The target is a type II toxin-antitoxin system HicB family antitoxin from Streptomyces.

Target sequence: MKGEVTENNIYHAIATREDAHWVVAINDLPEGLVGVTQGRTWSEARKMAADVVALLLEIPEESFEVVMRPSDPEMADAIITAEKAKEEAELANKAAVEAMAAAARTLTRKATVRDAGSMLGVSHQYIAKLAPRGS

Starting minibinder sequence: MSIEELEELLEAFEEALKDLMEKFEKIVDNNPDSLTPKKIERFGRVFKMRRERIAELEAELARRRA

Predicted complex (target, then binder):
Amino acid sequence: MKGEVTENNIYHAIATREDAHWVVAINDLPEGLVGVTQGRTWSEARKMAADVVALLLEIPEESFEVVMRPSDPEMADAIITAEKAKEEAELANKAAVEAMAAAARTLTRKATVRDAGSMLGVSHQYIAKLAPRGS
Amino acid sequence: MSIEELEELLEAFEEALKDLMEKFEKIVDNNPDSLTPKKIERFGRVFKMRRERIAELEAELARRRA
């Protein structure tokens, strides 16, 4: 009997462009299992890899994730760089939203919603959303 | 792609097909109730893809050796 499920299973795969196909080698499979598949597009190749994992391990598609990377190091590096930049931007945006909300609450204790909006360079409707009991 | 790379890829797909066929046979023997129509269809798609790719690789190797 399975006890507790606390993490998603992750299977890493490497995709190599071979003429009209992405050829996929699936890592992290139990020893003795051959995890090779393909697709004409990146999306198809990833779906086929997920199908192979589900069939070989007899697990539902929803219980795991296939993380696929290209074998070409220039492509792999470009993806990693873009993903890191996206994560940094998301964190910065979240921090800015939190700071704006804190500012809106502070300013509306001593100023009107309209004045707080002008002070922060946003609409007064946005201030009201951030500090709903505002004034 | 080199002849050697084609041969290696062909061997990988042949072994993958064999492994999946063995998995399917074990399920039929040991736990046939687990073979839902959806699961059977998924096996069929993967078998078909692998047989088709094996045939393509064999044909390409034959062309290069002629």
């Amino acid at each position: 009997m399975k006890g507790e499920v606390t993490e998603n299973n992750i299977y890493h795969a490497i995709a190599t462009r071979e003429d009209a196909h992405w050829v996929v080698a699936i890592n992290d499979l139990p020893e003795g299992l051959v995890g090779v598949t393909q697709g004409r597009t990146w999306s198809e190749a990833r779906k086929m890899a997920a199908d192979v994992v589900a069939l070989l391990l007899e697990i539902p598609e929803e219980s795991f994730e296939v993380v696929m990377r290209p074998s070409d190091p220039e492509m792999a590096d470009a993806i990693i760089t873009a993903e890191k930049a996206k994560e940094e931007a998301e964190l910065a945006n979240k921090a800015a939203v939190e700071a704006m909300a804190a500012a809106a609450r502070t300013l509306t204790r001593k100023a009107t919603v309209r004045d707080a909006g002008s002070m922060l360079g946003v609409s007064h409707q946005y201030i009201a959303k951030l500090a709903p009991r505002g004034s | 792609m080199s002849i050697e790379e084609l041969e290696e890829l062909l061997e990988a797909f042949e072994e993958a097909l064999k492994d999946l066929m063995e998995k399917f046979e074990k399920i039929v023997d040991n736990n046939p109730d687990s073979l839902t129509p959806k699961k059977i269809e998924r096996f069929g798609r993967v078998f078909k893809m692998r047989r088709e790719r094996i045939a393509e690789l064999e044909a390409e190797l034959a062309r290069r050796r002629a």

All structures and binding changes here were predicted by computer, not measured in the lab.

We began with M1E+M49R on the binder, and predicted affinity matched that of the reference, our best design so far, which was then the starting sequence. At the binder's tip, M1 had rested against target E18, while E1 only grazed target D19. In the second helix, M49 had touched target T37, Q38 and M48. R49 kept M48 and formed a salt bridge with target E44, so the gains and losses may have cancelled.

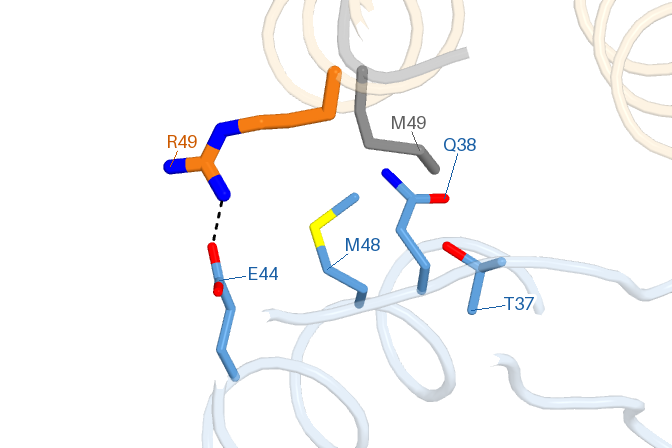
M49R beside target T37, Q38, E44 and M48, with the old side chain gray, the new one orange and target residues blue. These views use one predicted model apiece and draw its polar contacts as dashes; the text counts only contacts that most of the models share.

M1N+M49L was likely neutral for binding, relative to the reference. N1 hydrogen-bonded to target E18, and the shorter L49 reached only target M48. Neither methionine seemed essential, and we kept the starting design.

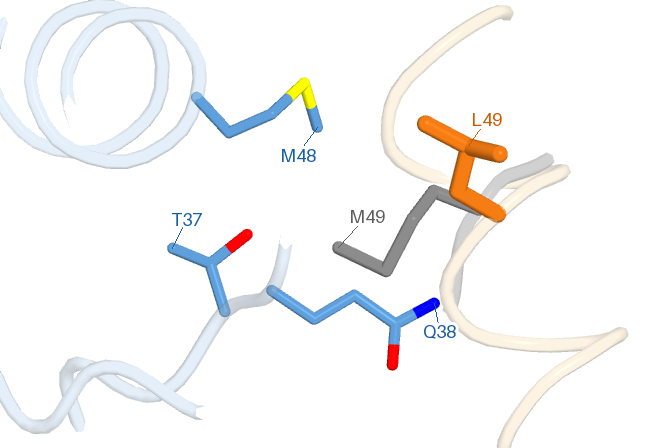
M49L with target T37, Q38 and M48.

When we introduced K23E+V46R, we saw far looser predicted binding, and the model could no longer place the binder reliably. K23, in the first helix, had hydrogen-bonded to the backbone of target L56 and formed a salt bridge with E58. V46, in the second, had nestled against target V52 and L55. A glutamate could repel E58, and an arginine would crowd a greasy patch with charge, so either swap could have been responsible.

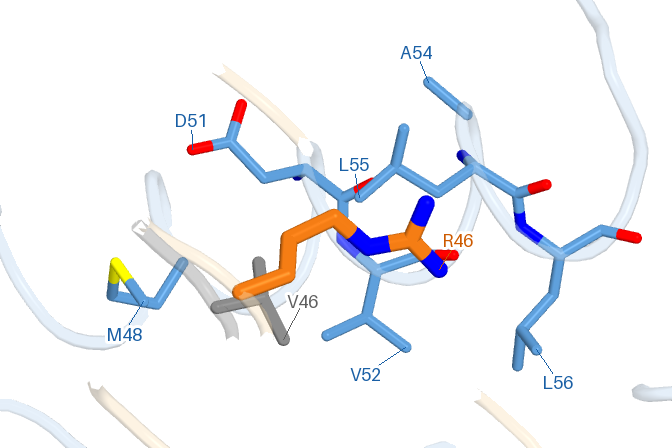
V46R laid onto the earlier design's pose, near target M48, D51, V52, A54, L55 and L56.

Here's what F43T+R53V did to this binder: it lowered predicted affinity. In the second helix, F43 had leaned on target L55, and R53 had hydrogen-bonded to target Q38. A small threonine covers less leucine than a ring does, and a valine side chain cannot hydrogen-bond. With no trustworthy pose, though, those remained guesses.

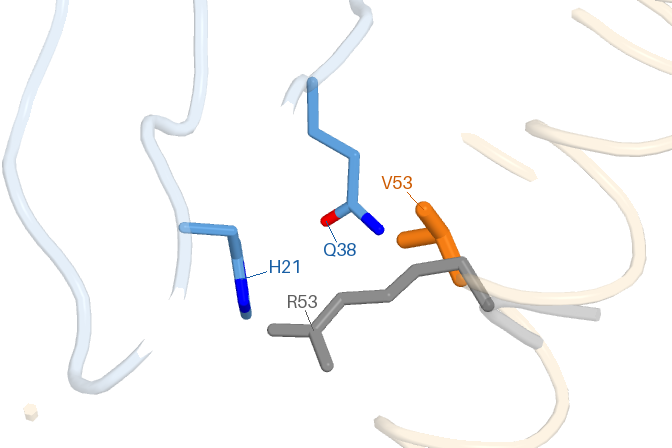
R53V with target H21 and Q38.

So here was the deal with N31R+M49S: it was predicted to bind better, and it became the reference. N31, in the loop between the binder's helices, had no stable partner, whereas R31 reached target E58 for a salt bridge. S49 stayed against target M48 and hydrogen-bonded to Q38, while binder R53 lost its own bond to Q38. Extra positive charge beside E58 was a plausible cause, but the two swaps were not separated.

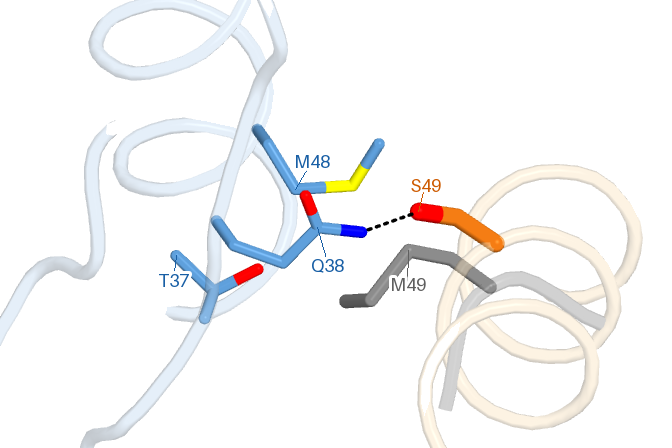
M49S with target T37, Q38 and M48.

K23Q yielded a binder expected to grip the target just as firmly as the reference. Glutamine gave up the salt bridge with target E58, but hydrogen-bonded to the backbone of both L55 and L56. The bond to target Q38 also passed from binder S49 back to R53. Apparently a neutral donor could serve at position 23, at least with R31 attending to E58. We kept the lysine.

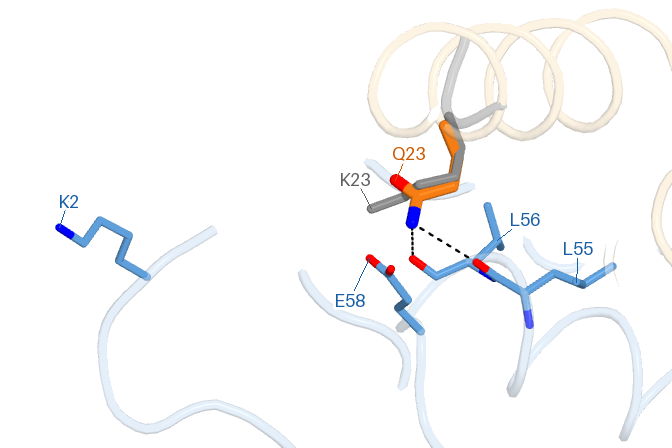
K23Q with target K2, L55, L56 and E58.

With K39R on the binder, predicted affinity increased, and this variant became the reference. Both lysine and arginine, early in the second helix, formed a salt bridge with target E58. Arginine's broad, flat end may pair better with a carboxylate. The surroundings also shifted: binder R42 met target A54, binder V46 met V52, and binder E56 paired with target R40, while the first helix lost contacts with target V34 and L56. The swap was isolated, but its mechanism was less clear.

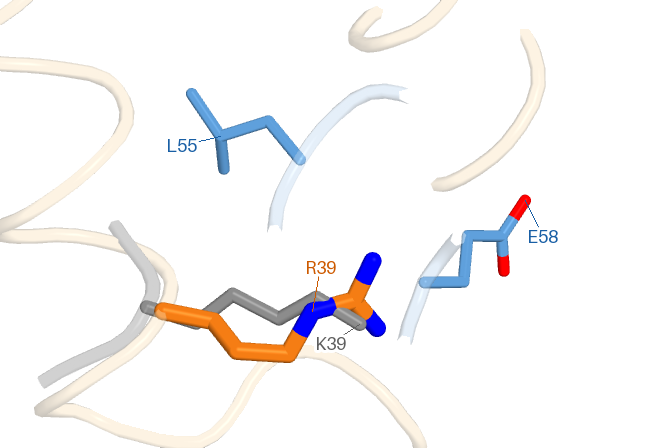
K39R with target L55 and E58.

F43V was likely to be very detrimental to binding, and it left no dependable pose. Valine is hydrophobic too, but it lacks the reach of the ring that had touched target L55. Together with the earlier threonine variant, this suggested that a small, branched side chain could not fill the space, or sat poorly in the helix.

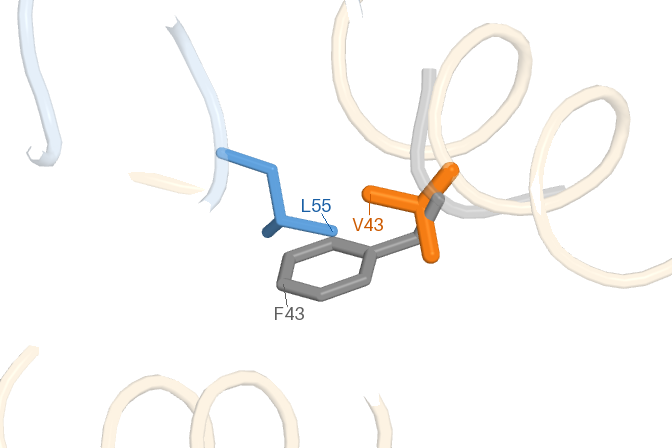
F43V with target L55.

When we introduced D19N, we saw steady predicted binding. Binder D19, in the first helix, had only brushed target V34. The asparagine hydrogen-bonded to the backbone of target G32 and V34 and lay against L33, while binder V46 lost target V52. A fuller set of contacts did not make a better design, and the reference stood.

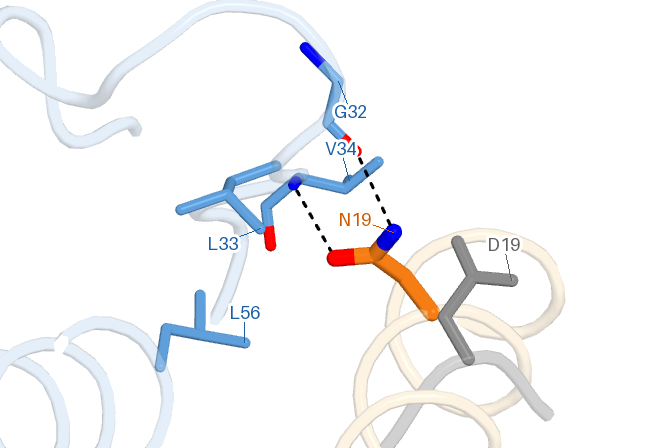
Binder D19N with target G32, L33, V34 and L56.

Here's what L20M did: it left predicted affinity about unchanged. Leucine, in the first helix, had touched target L55, and the longer methionine reached L56 as well. This hydrophobic patch seemed to accept either, so L20 stayed.

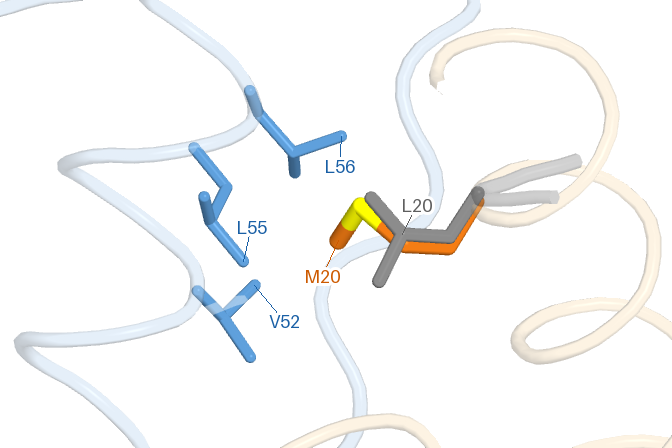
L20M with target V52, L55 and L56.

The deal with K38R was that it was modelled to bind about the same. Near the start of the binder's second helix, both side chains formed a salt bridge with target E61. The lysine-to-arginine swap that had helped next door did not help here, and we left it behind.

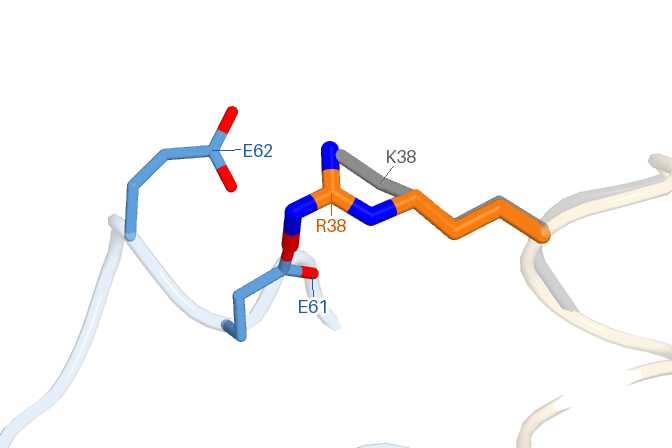
Binder K38R with target E61 and E62.

L9A+R45Y yielded a binder expected to grip less firmly than the reference. L9, in the first helix, had rested on V23 in a target strand, and alanine fell short of it. R45, in the second, had formed a salt bridge with target D51. Tyrosine instead hydrogen-bonded to target E44 and touched M48. The new contacts apparently did not repay the losses, though we could not say which loss mattered.

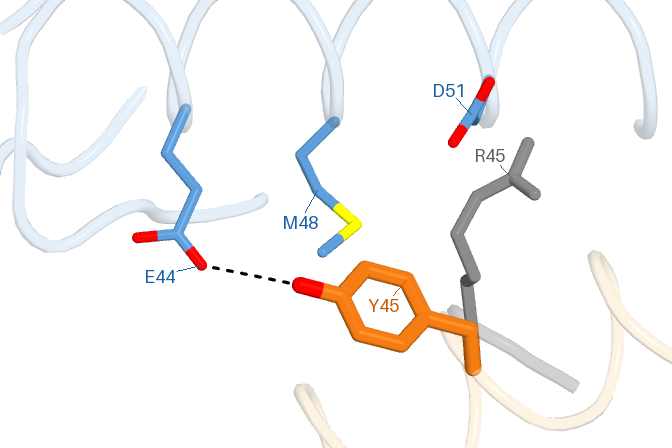
R45Y with target E44, M48 and D51.

With R42K+R53K on the binder, predicted affinity rose, giving us a new reference. Both sat in the second helix. K42 kept the salt bridges with target D51 and E61 and the contact with L55, letting go of A54. R53 had lain against target H21 and Q38, whereas K53 kept Q38 and formed a salt bridge with E18. That pairing was a tempting explanation, but neither swap was tried alone. Binder S49 meanwhile lost its hold on target M48.

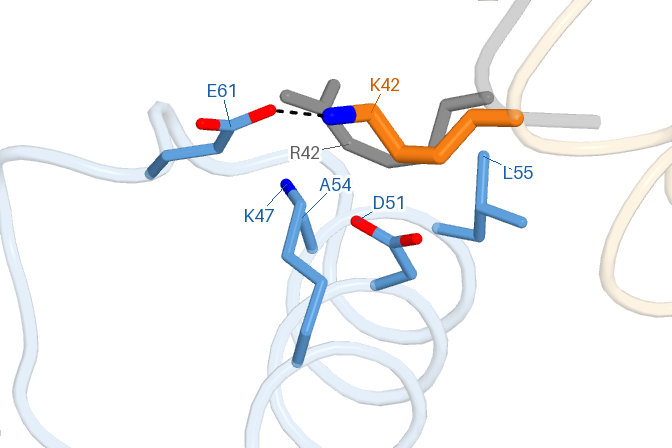
R42K with target K47, D51, A54, L55 and E61.

F13W was likely detrimental to binding, relative to the reference. From the first helix, F13 had lain across V23, V36 and T37 on the target's strands. Tryptophan kept V36 and T37 but lost V23. Binder L9 also came off target V23, and binder E15 off V34, as though the larger ring had nudged the helix away.

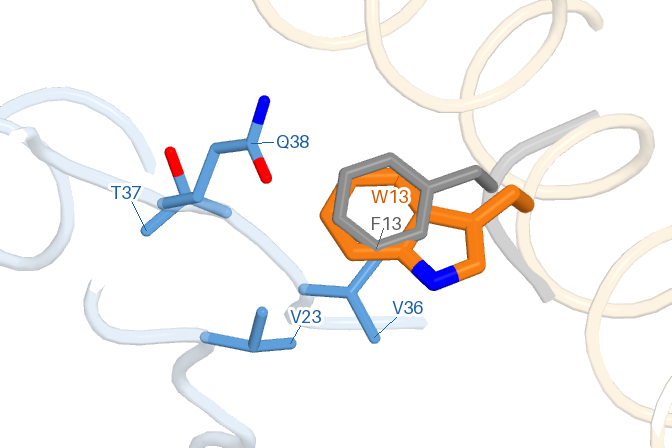
F13W with target V23, V36, T37 and Q38.

When we introduced F13M+R31Y, we saw much looser predicted binding. Methionine touched target V36, T37 and Q38 but, like tryptophan, missed V23. In the binder's loop, tyrosine lost the salt bridge with target E58 and found no lasting replacement. Two separate anchors had changed, and either or both could explain the drop.

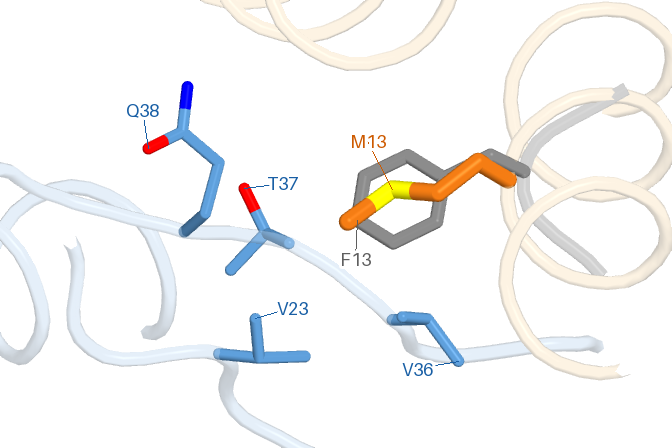
F13M with target V23, V36, T37 and Q38.

Here's what F13W+D19N did: it lowered predicted affinity. W13 again missed target V23, and binder L9 and E15 again lost their contacts. N19 only skimmed target G32 and V34, as the aspartate had, without the hydrogen bonds seen earlier. Given the single swaps, tryptophan was the probable cause, and asparagine offered no rescue.

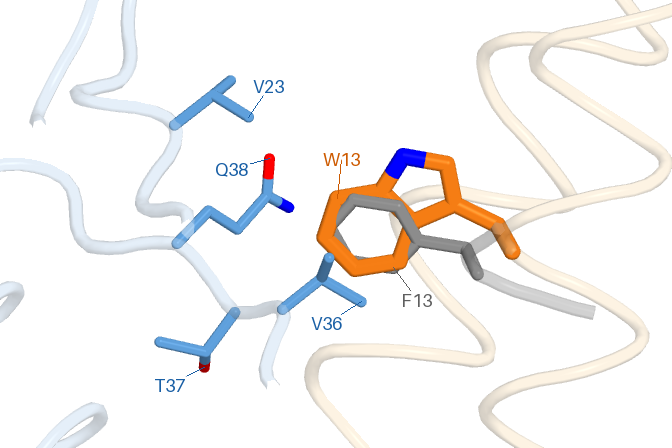
F13W with target V23, V36, T37 and Q38.

And here was the deal with A16S+L20M: it was predicted to bind worse. A16, in the first helix, had sat against target V34, while serine made only glancing contact with V34 and V36. M20 once more extended from target L55 to L56. Since L20M had been neutral on an earlier reference, suspicion fell on the serine, whose hydroxyl may not suit a spot between valines.

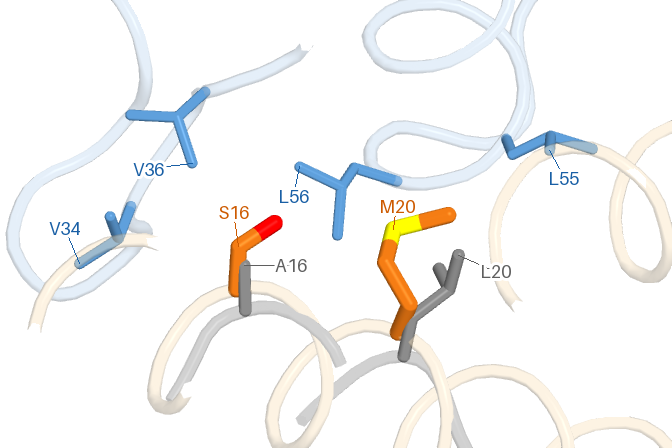
A16S and L20M with target V34, V36, L55 and L56.

The best design overall therefore carried N31R+K39R+R42K+M49S+R53K. It was predicted to bind far better than the start, with a confidently modelled interface.

Final sequence: MSIEELEELLEAFEEALKDLMEKFEKIVDNRPDSLTPKRIEKFGRVFKSRREKIAELEAELARRRA

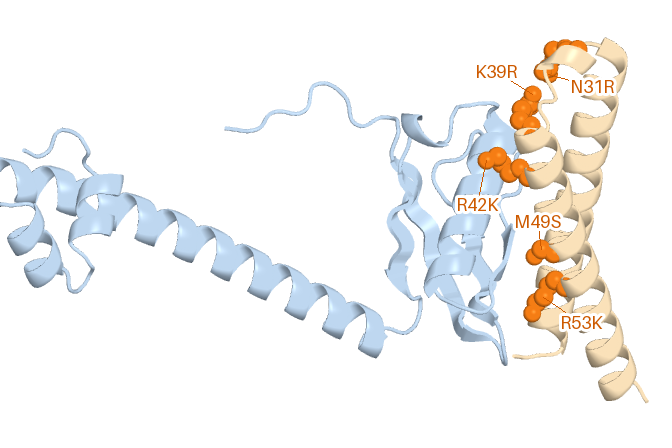
The whole final complex, with the target pale blue, the binder pale orange and side chains that differ from the start as orange spheres.

So what did this target want? The predictions favored a hydrophobic center with well-placed positive charges around it. On the binder's first helix, L9, F13 and A16 covered the target's strands at V23, V34, V36 and T37, and phenylalanine suited position 13 better than tryptophan. Binder L20, F43 and V46 covered the target helix at V52 and L55. Position 43 seemed to need bulk, while position 20 accepted leucine or methionine.

Around that center, binder K23, R31 and R39 converged on target E58, although glutamine could stand in at 23. Binder K42 paired with target D51 and E61, R45 with D51, and K53 with E18. Binder R50 held the backbone of target V36, and the backbone of S49 bonded to Q38. Arginine was favored at 39, but it was no general improvement on lysine. Positions 1, 19 and 49 looked tolerant.

The predictions argued most directly against shrinking binder F43 or enlarging F13. From paired swaps, and so less certainly, they argued against trimming L9, putting polar or charged groups at 16 or 46, placing an acid opposite target E58, and giving up the charges at 31, 45 or 53.